Nanobody substitutions at an interface with LpoB

The target was penicillin-binding protein activator LpoB from Desulfurobacteriaceae.

Target sequence: MKKLALAGLFVISMLSGCMTEVNKTPVIISENSSCAVMPFINYSETPLAGESAASIAFGVLKSKGYNVSKAFDSKEKDFDSLEIKNIERQLKTEGYTCVIGGYVNEWRYKTGIDGEPAVSVTIYVENLKTGNVISTLTVSGTSWGHKSIGVLYQELLNKEF

Starting nanobody, numbered sequentially along its chain: QVQLVESGGALVQPGGSLRLSCAASGFISWLSVISWYRQAPGKEREWVAAISVSSGVTSYEDSVKGRFTISRDDARNTVYLQMNSLKPEDTAVYYCARGILFKAGGPDYWGQGTQVTVSS

Predicted structure:
């Protein structure tokens, strides 16, 4: 307990030694950003894949210590682009400054004995003030059978952090 | 581990041009923003320009807009700062830094800096 507490203080100081006082910060990086994860648009043939992909992305972001909120309660429907724009508009009125959205490009099990998963998801970060996409990522892959699509997607996404 | 190594700092005359390079090694995530900062003697370190690794979106501090251009070469994992129309007030140590979107605390990796001096 003494070693952990002392090491904790020392480690925090040493890790914080990389923090430098700065006069200004980039407009792209903001300590006050409030970002929300929206449902993803589902271009796959699998119903509700958009909310599934968004839920997993939210969980990964939270597990990595990112300060994000979830802008959907449960898997209810697949959202189209107009509905996503309405969600963005509402989030902006609630004081959010950015959103994390996405597109499910592939979300299926391949034909075969083992039911091999195939997934492709694009994730983006959008600045709500400017409408600019300020970051983007596409993860895609397949795996040998018995792995779920969700597990494959989560594994692919975790590698990008 | 991310490592950032700046190069290209030099003495130049007012009105001159200079290109700084920031070579990055290690893993640079899709949420990374590479920035240039500068620190003049006796002053706080200040942000100059930034580029998003994944989207290429750029941002500039007002006093350098139109004179400085930040760019990235993905193949070489290198970020450049092209500085034109240099003024004596641009004299500073220039630092390359990596920050992460949505993470507090500013950049988490810094280079050692490269000196730029603009004088007659």
């Amino acid at each position: 307990m003494k070693k952990l507490a002392l090491a904790g203080l020392f480690v925090i100081s040493m890790l914080s030694g990389c923090m430098t006082e700065v006069n200004k910060t980039p407009v792209i990086i903001s300590e006050n950003s409030s970002c929300a994860v929206m449902p993803f648009i589902n271009y796959s043939e699998t119903p509700l894949a958009g909310e599934s992909a968004a839920s997993i992305a939210f969980g990964v972001l939270k597990s990595k210590g990112y300060n994000v909120s979830k802008a959907f309660d449960s898997k209810e429907k697949d959202f189209d682009s107009l509905e996503i724009k309405n969600i963005e508009r509402q989030l902006k009125t609630e004081g959010y400054t950015c959103v994390i959205g996405g597109y499910v490009n592939e979300w299926r099990y391949k034909t075969g004995i083992d039911g091999e998963p195939a997934v492709s998801v694009t994730i983006y970060v959008e600045n709500l003030k400017t409408g600019n996409v300020i970051s983007t990522l596409t993860v895609s892959g397949t795996s040998w059978g018995h792995k779920s699509i969700g597990v494959l997607y989560q594994e692919l996404l975790n590698k990008e952090f | 581990q991310v490592q950032l190594v700046e190069s290209g700092g030099a003495l130049v005359q007012p009105g001159g041009s200079l290109r700084l390079s920031c070579a990055a090694s290690g893993f640079i995530s899709w949420l990374s923003v590479i920035s240039w900062y500068r620190q003049a003697p006796g002053k706080e370190r200040e942000w100059v320009a930034a580029i998003s690794v994944s989207s290429g979106v750029t941002s500039y501090e007002d006093s350098v807009k139109g004179r400085f251009t930040i760019s990235r070469d993905d193949a070489r994992n290198t970020v450049y700062l092209q500085m034109n129309s240099l003024k004596p007030e641009d004299t500073a140590v220039y630092y390359c830094a990596r920050g992460i979107l949505f993470k507090a605390g500013g950049p988490d990796y810094w280079g050692q800096g490269t000196q730029v001096t603009v004088s007659s």

All structures and binding outcomes here were predicted by computation, and none was measured in an assay.

The first step, K103Y in CDR3, weakened the modelled interaction relative to the starting design. The lysine had rested on target Y66 and hydrogen-bonded to the backbone of target K64. The variant could not be placed reliably, but a rigid ring may have been unable to reproduce that arrangement.

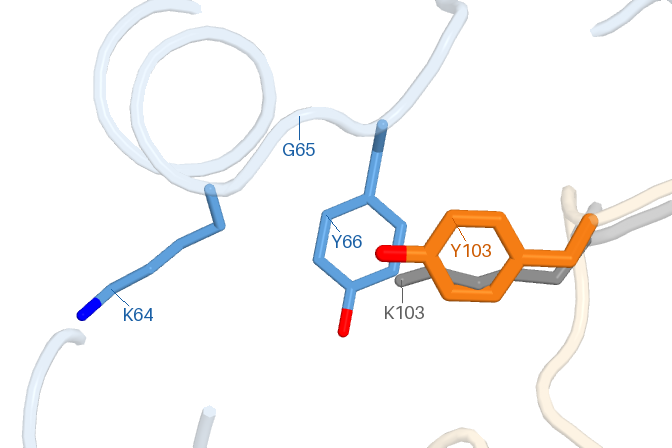
K103Y beside target K64, G65 and Y66, with the old side chain gray, the new one orange and target residues blue. Here and below, any dashes link polar atoms that lie close in one sampled model; the text follows the consensus of the predictions, so the two can differ.

Pairing S29I in CDR1 with T58F in CDR2 made the nanobody less likely to bind, by the model. Binder S29 had only grazed target E160 and F161, and binder T58 had grazed target I28. Such slight contacts did not explain the loss, and the variant had no dependable pose.

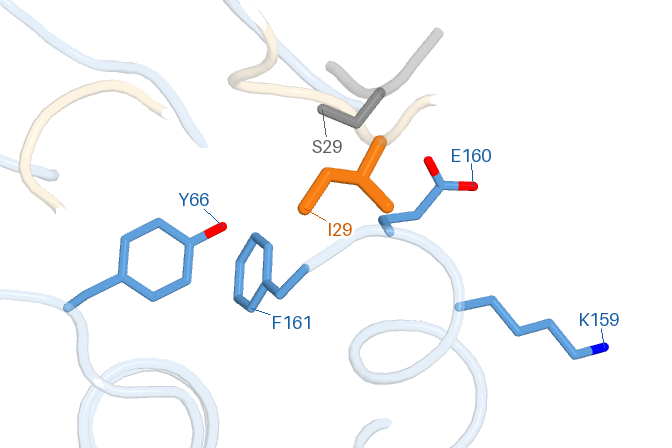
S29I near target Y66, E160 and F161.

With S59M in CDR2 and K103I, the modelled interaction got weaker and the placement became uncertain. The serine had lain against target I28. Isoleucine could not supply the lysine's side-chain hydrogen bond to target K64, though either substitution could have been responsible.

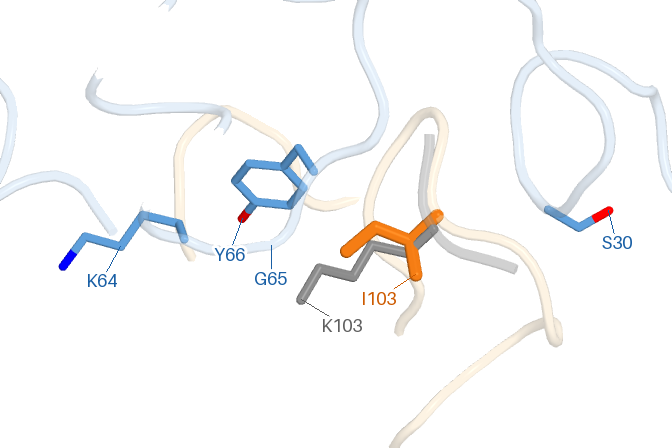
K103I beside target K64, G65 and Y66.

The CDR3 pair L101M and F102E left the design far less likely to bind, by the model. Binder L101 had touched target I28 and I134, while binder F102 sat among target C35, Y66, C98, I100 and V125. No trustworthy pose emerged. Burying a carboxylate in that hydrophobic pocket was a plausible cost, although the methionine's share was unknown.

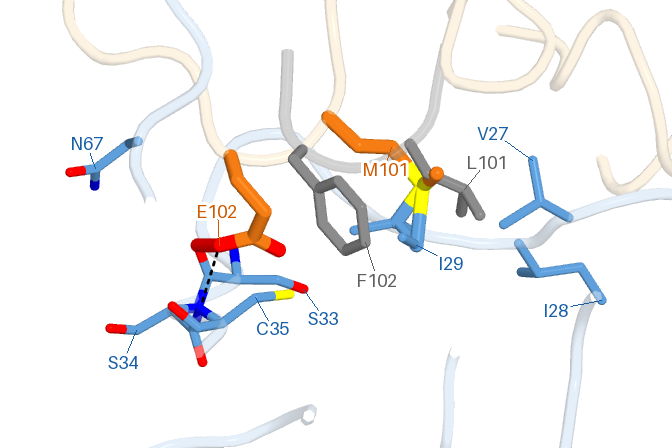
L101M and F102E with target I28, I29, C35 and N67.

S54L, alone in CDR2, weakened the modelled interaction greatly. The serine had hydrogen-bonded to S135 and the backbone of T136 on a target strand. The new geometry was unresolved, but replacing a small hydroxyl with a bulky hydrocarbon probably disrupted this polar fit.

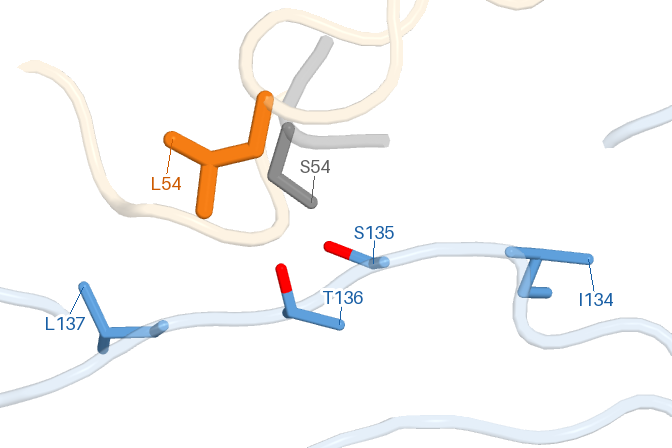
S54L alongside target I134, S135, T136 and L137.

One residue along, S55T strengthened the modelled interaction and replaced the starting design as the current lead. Threonine kept the serine's packing and hydrogen bond at target I134 and also reached target V133 and S135. Its extra methyl apparently improved the fit without sacrificing the hydroxyl. Elsewhere, binder S29 met target F161, and binder W47 met target V27.

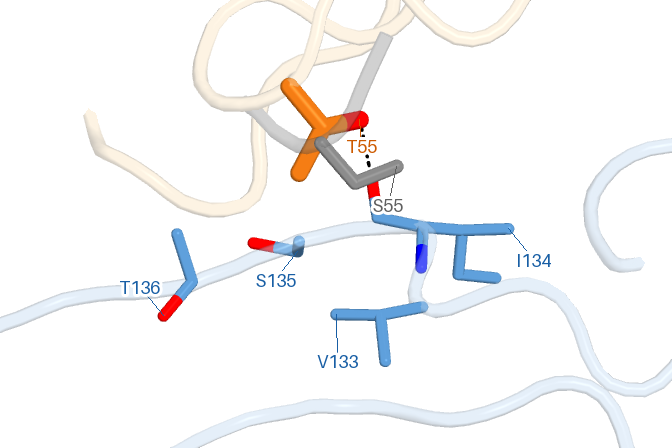
S55T alongside target V133, I134, S135 and T136.

On that background, F102L made the nanobody far more likely to bind, by the model, and was carried forward. Leucine retained target C35, Y66, I100 and V125, gave up the ring's contacts with target L61 and V68, and gained main-chain hydrogen bonds with target N32 and N67. The smaller side chain may have let the CDR3 backbone settle against the target, outweighing the lost bond from binder K103 to target K64.

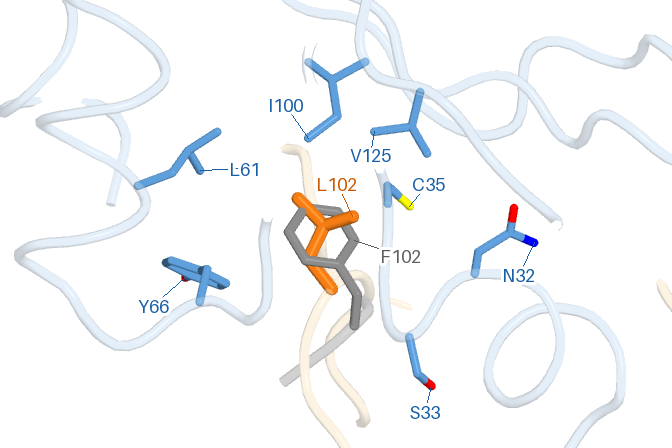
F102L among target N32, C35, Y66, I100 and V125.

Combining L31I in CDR1 with L101D made the modelled interaction much weaker than the current lead's. Binder L31 had lain against target Y66 and F161, and binder L101 against target I134. Charge beside that isoleucine, or altered branching beside the aromatics, could have hurt, but there was no reliable structure to inspect.

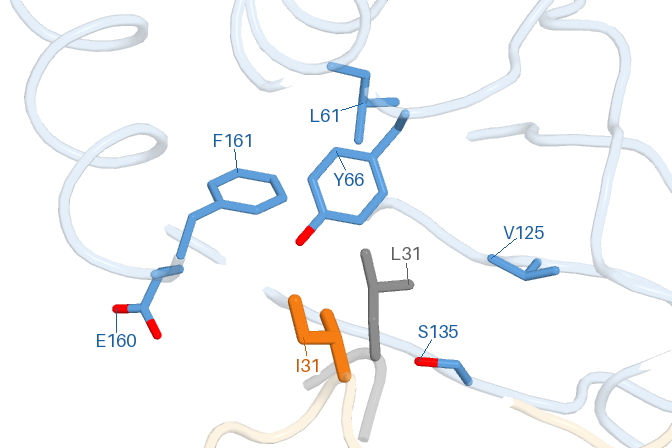
L31I laid onto the earlier design's pose, near target Y66, V125 and F161.

L31F by itself also left the design far less likely to bind, by the model, and without a well-defined pose. The space beside target Y66 and F161 seemed to suit the shape of leucine, so being hydrophobic was probably not enough.

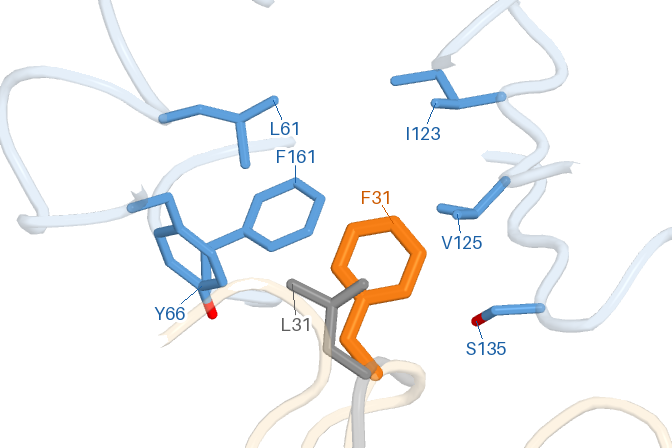
L31F near target L61, Y66 and F161.

The modelled interaction weakened with W30F in CDR1 and A104P in CDR3. Tryptophan had spanned target I123, V125, S135, T136, L137, E160 and F161. The smaller ring kept the backbone hydrogen bond to target S135 but lost packing there and on target I123 and V125. Proline brushed target N67 where alanine had brushed target S33. Reduced burial and a stiffer loop were both possible causes.

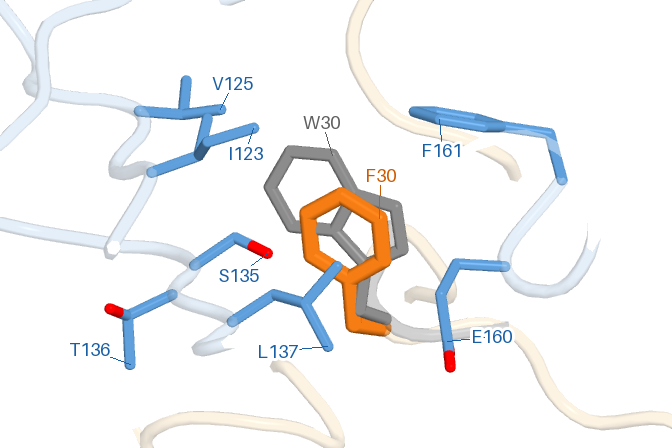
W30F among target I123, V125, L137 and F161.

W30S with A50F in CDR2 made binding less likely, by the model. Serine preserved the backbone bond to target S135 but packed only against target L137, and binder F27 lost target E160 and F161. The new phenylalanine kept the alanine's contact with target P26 and added target I28 and I29, apparently without making up for the missing indole.

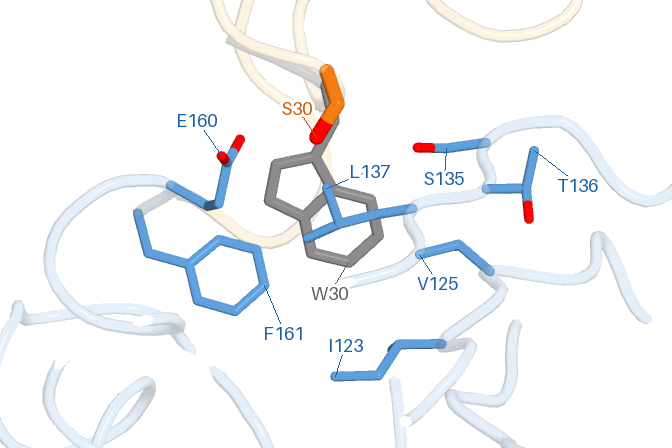
W30S among target I123, S135, L137 and F161.

Together, I100L and A104G in the binder's CDR3 gave a stronger modelled interaction, and both entered the current lead. Leucine only skimmed target I29 and Y66, whereas isoleucine had packed against that tyrosine. Glycine, like alanine, hardly met target S33. Binder K103, however, regained its bond to the backbone of target K64. This suggested a loop adjustment, though neither substitution could be credited alone.

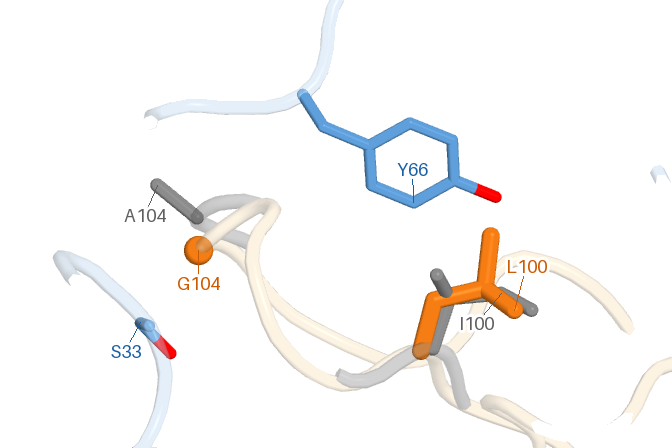
Binder I100L and A104G near target S33 and Y66.

The CDR2 pair V57M and S59F left the modelled interaction about as strong as before and was not kept. Methionine traded the valine's contacts with target I28 and I134 for target N132. Phenylalanine covered target P26, I28, I29 and I134, where serine had made little contact. Losses elsewhere, including the bond from binder L102 to target N32, may have offset the added packing.

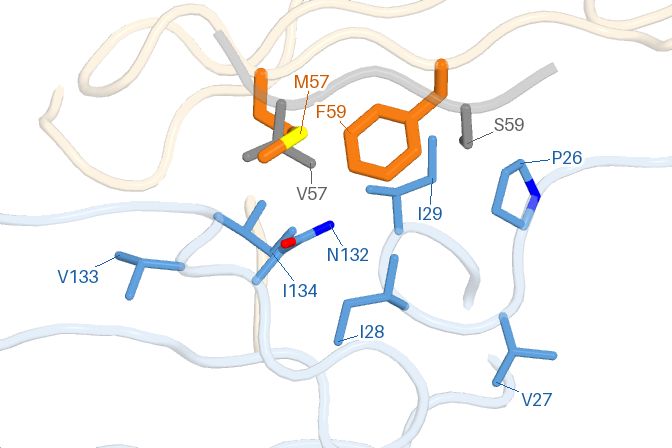
V57M and S59F with target P26, I28, N132 and I134.

By the model, W30N with L101T was far less likely to bind. Small polar residues replaced both the tryptophan's broad hydrophobic surface and the leucine that had met target I134. The complex could not be modelled with confidence, so lost packing at either site remained an inference.

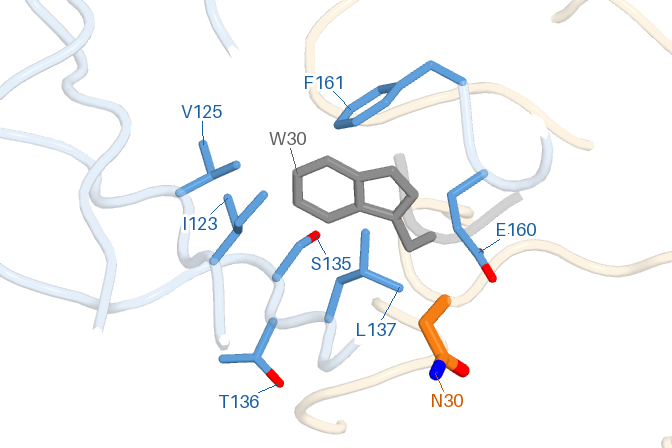
W30N near target I123, V125, L137 and F161.

When W30F was paired with L101P, the modelled interaction weakened sharply. Phenylalanine again fell short of target I123 and V125, proline met target I29 instead of I134, and the nanobody shifted. The drop exceeded that of the earlier W30F pair, hinting at a cost from proline at binder position 101, although the backgrounds differed.

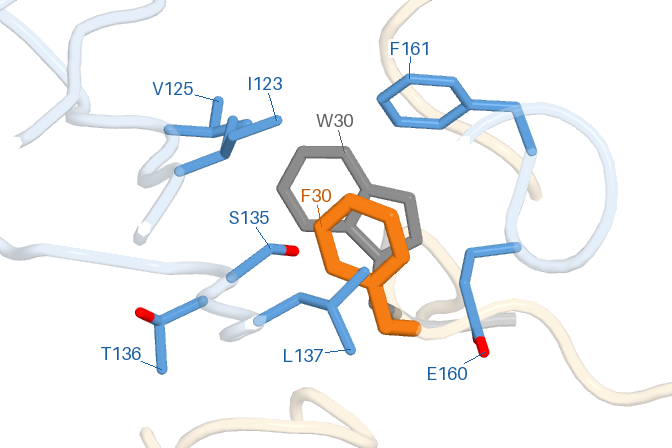
W30F with target V125, S135, L137 and F161.

S54R and L100F made the nanobody much less likely to bind, by the model. Arginine kept the bond to the backbone of target T136 but lost the one to target S135. Phenylalanine made fuller contact with target Y66 than leucine had, while binder L102 lost its bond to target N32. Like S54L, this fitted a preference for a small polar residue at binder position 54, though here the effects were not separable.

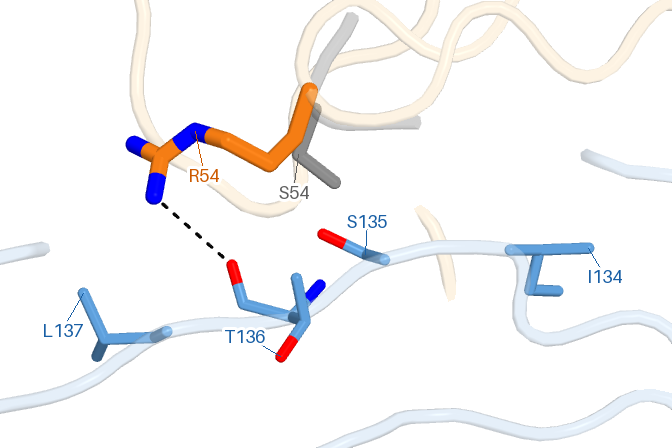
S54R alongside target I134, S135 and T136.

G104P on its own produced a weaker modelled interaction. Glycine had scarcely reached target S33, and proline scarcely reached target N67, yet binder L102 again lost its bond to target N32. Proline probably constrained the loop unfavorably, so it could also have contributed to the earlier loss with W30F and A104P.

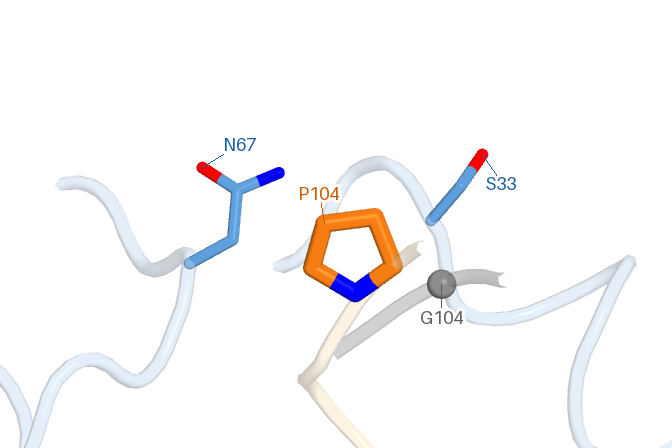
G104P near target S33 and N67.

With F27E in CDR1, the modelled interaction was essentially unchanged, and the current lead stood. Phenylalanine had leaned on target E160 and F161, whereas glutamate found no consistent partner. Binder S29 picked up target F161, perhaps compensating.

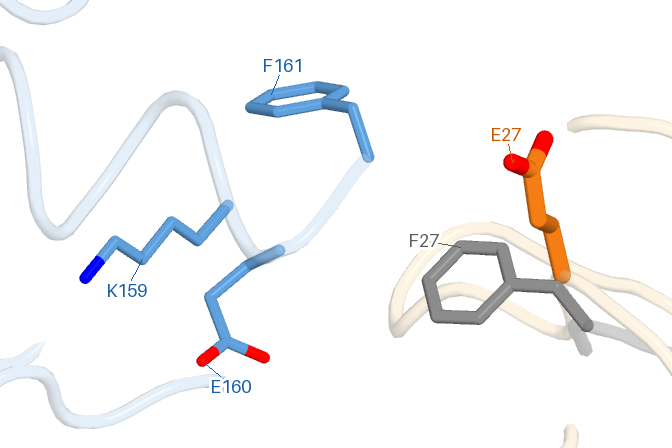
F27E near target K159, E160 and F161.

The best design overall carried S55T, I100L, F102L and A104G. By the model, it was far more likely to bind than the starting nanobody, and its interface was predicted with confidence.

Final sequence: QVQLVESGGALVQPGGSLRLSCAASGFISWLSVISWYRQAPGKEREWVAAISVSTGVTSYEDSVKGRFTISRDDARNTVYLQMNSLKPEDTAVYYCARGLLLKGGGPDYWGQGTQVTVSS

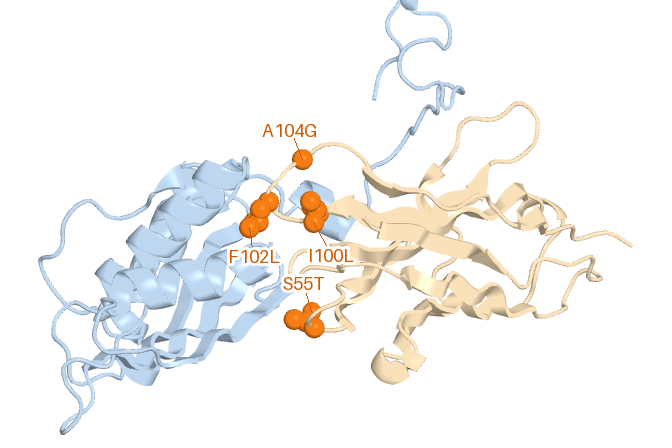
The whole final complex, with the target pale blue, the binder pale orange and side chains that differ from the start as orange spheres.

Along the target strand from I134 to T136, the predictions favored small hydroxyl-bearing binder residues, particularly S54 and T55. In the hydrophobic pocket around target C35, Y66, I100 and V125, they strongly favored leucine over phenylalanine at binder position 102, with its backbone bonded to target N32 and N67. They also favored binder L31 against target Y66 and F161, and binder K103 reaching target K64. Binder W30 and L101 appeared to supply important hydrophobic packing, though neither was changed alone, and binder L100 and G104 were favored as a pair.

The clearest things to avoid in the binder, on these predictions, were bulk at position 54, aromatic rings at 31 and 103, and proline at 104. Paired substitutions also argued against acidic residues at 101 or 102 and smaller side chains at 30. Extra packing around target P26, I28 and I29 brought no predicted gain in the combinations tried.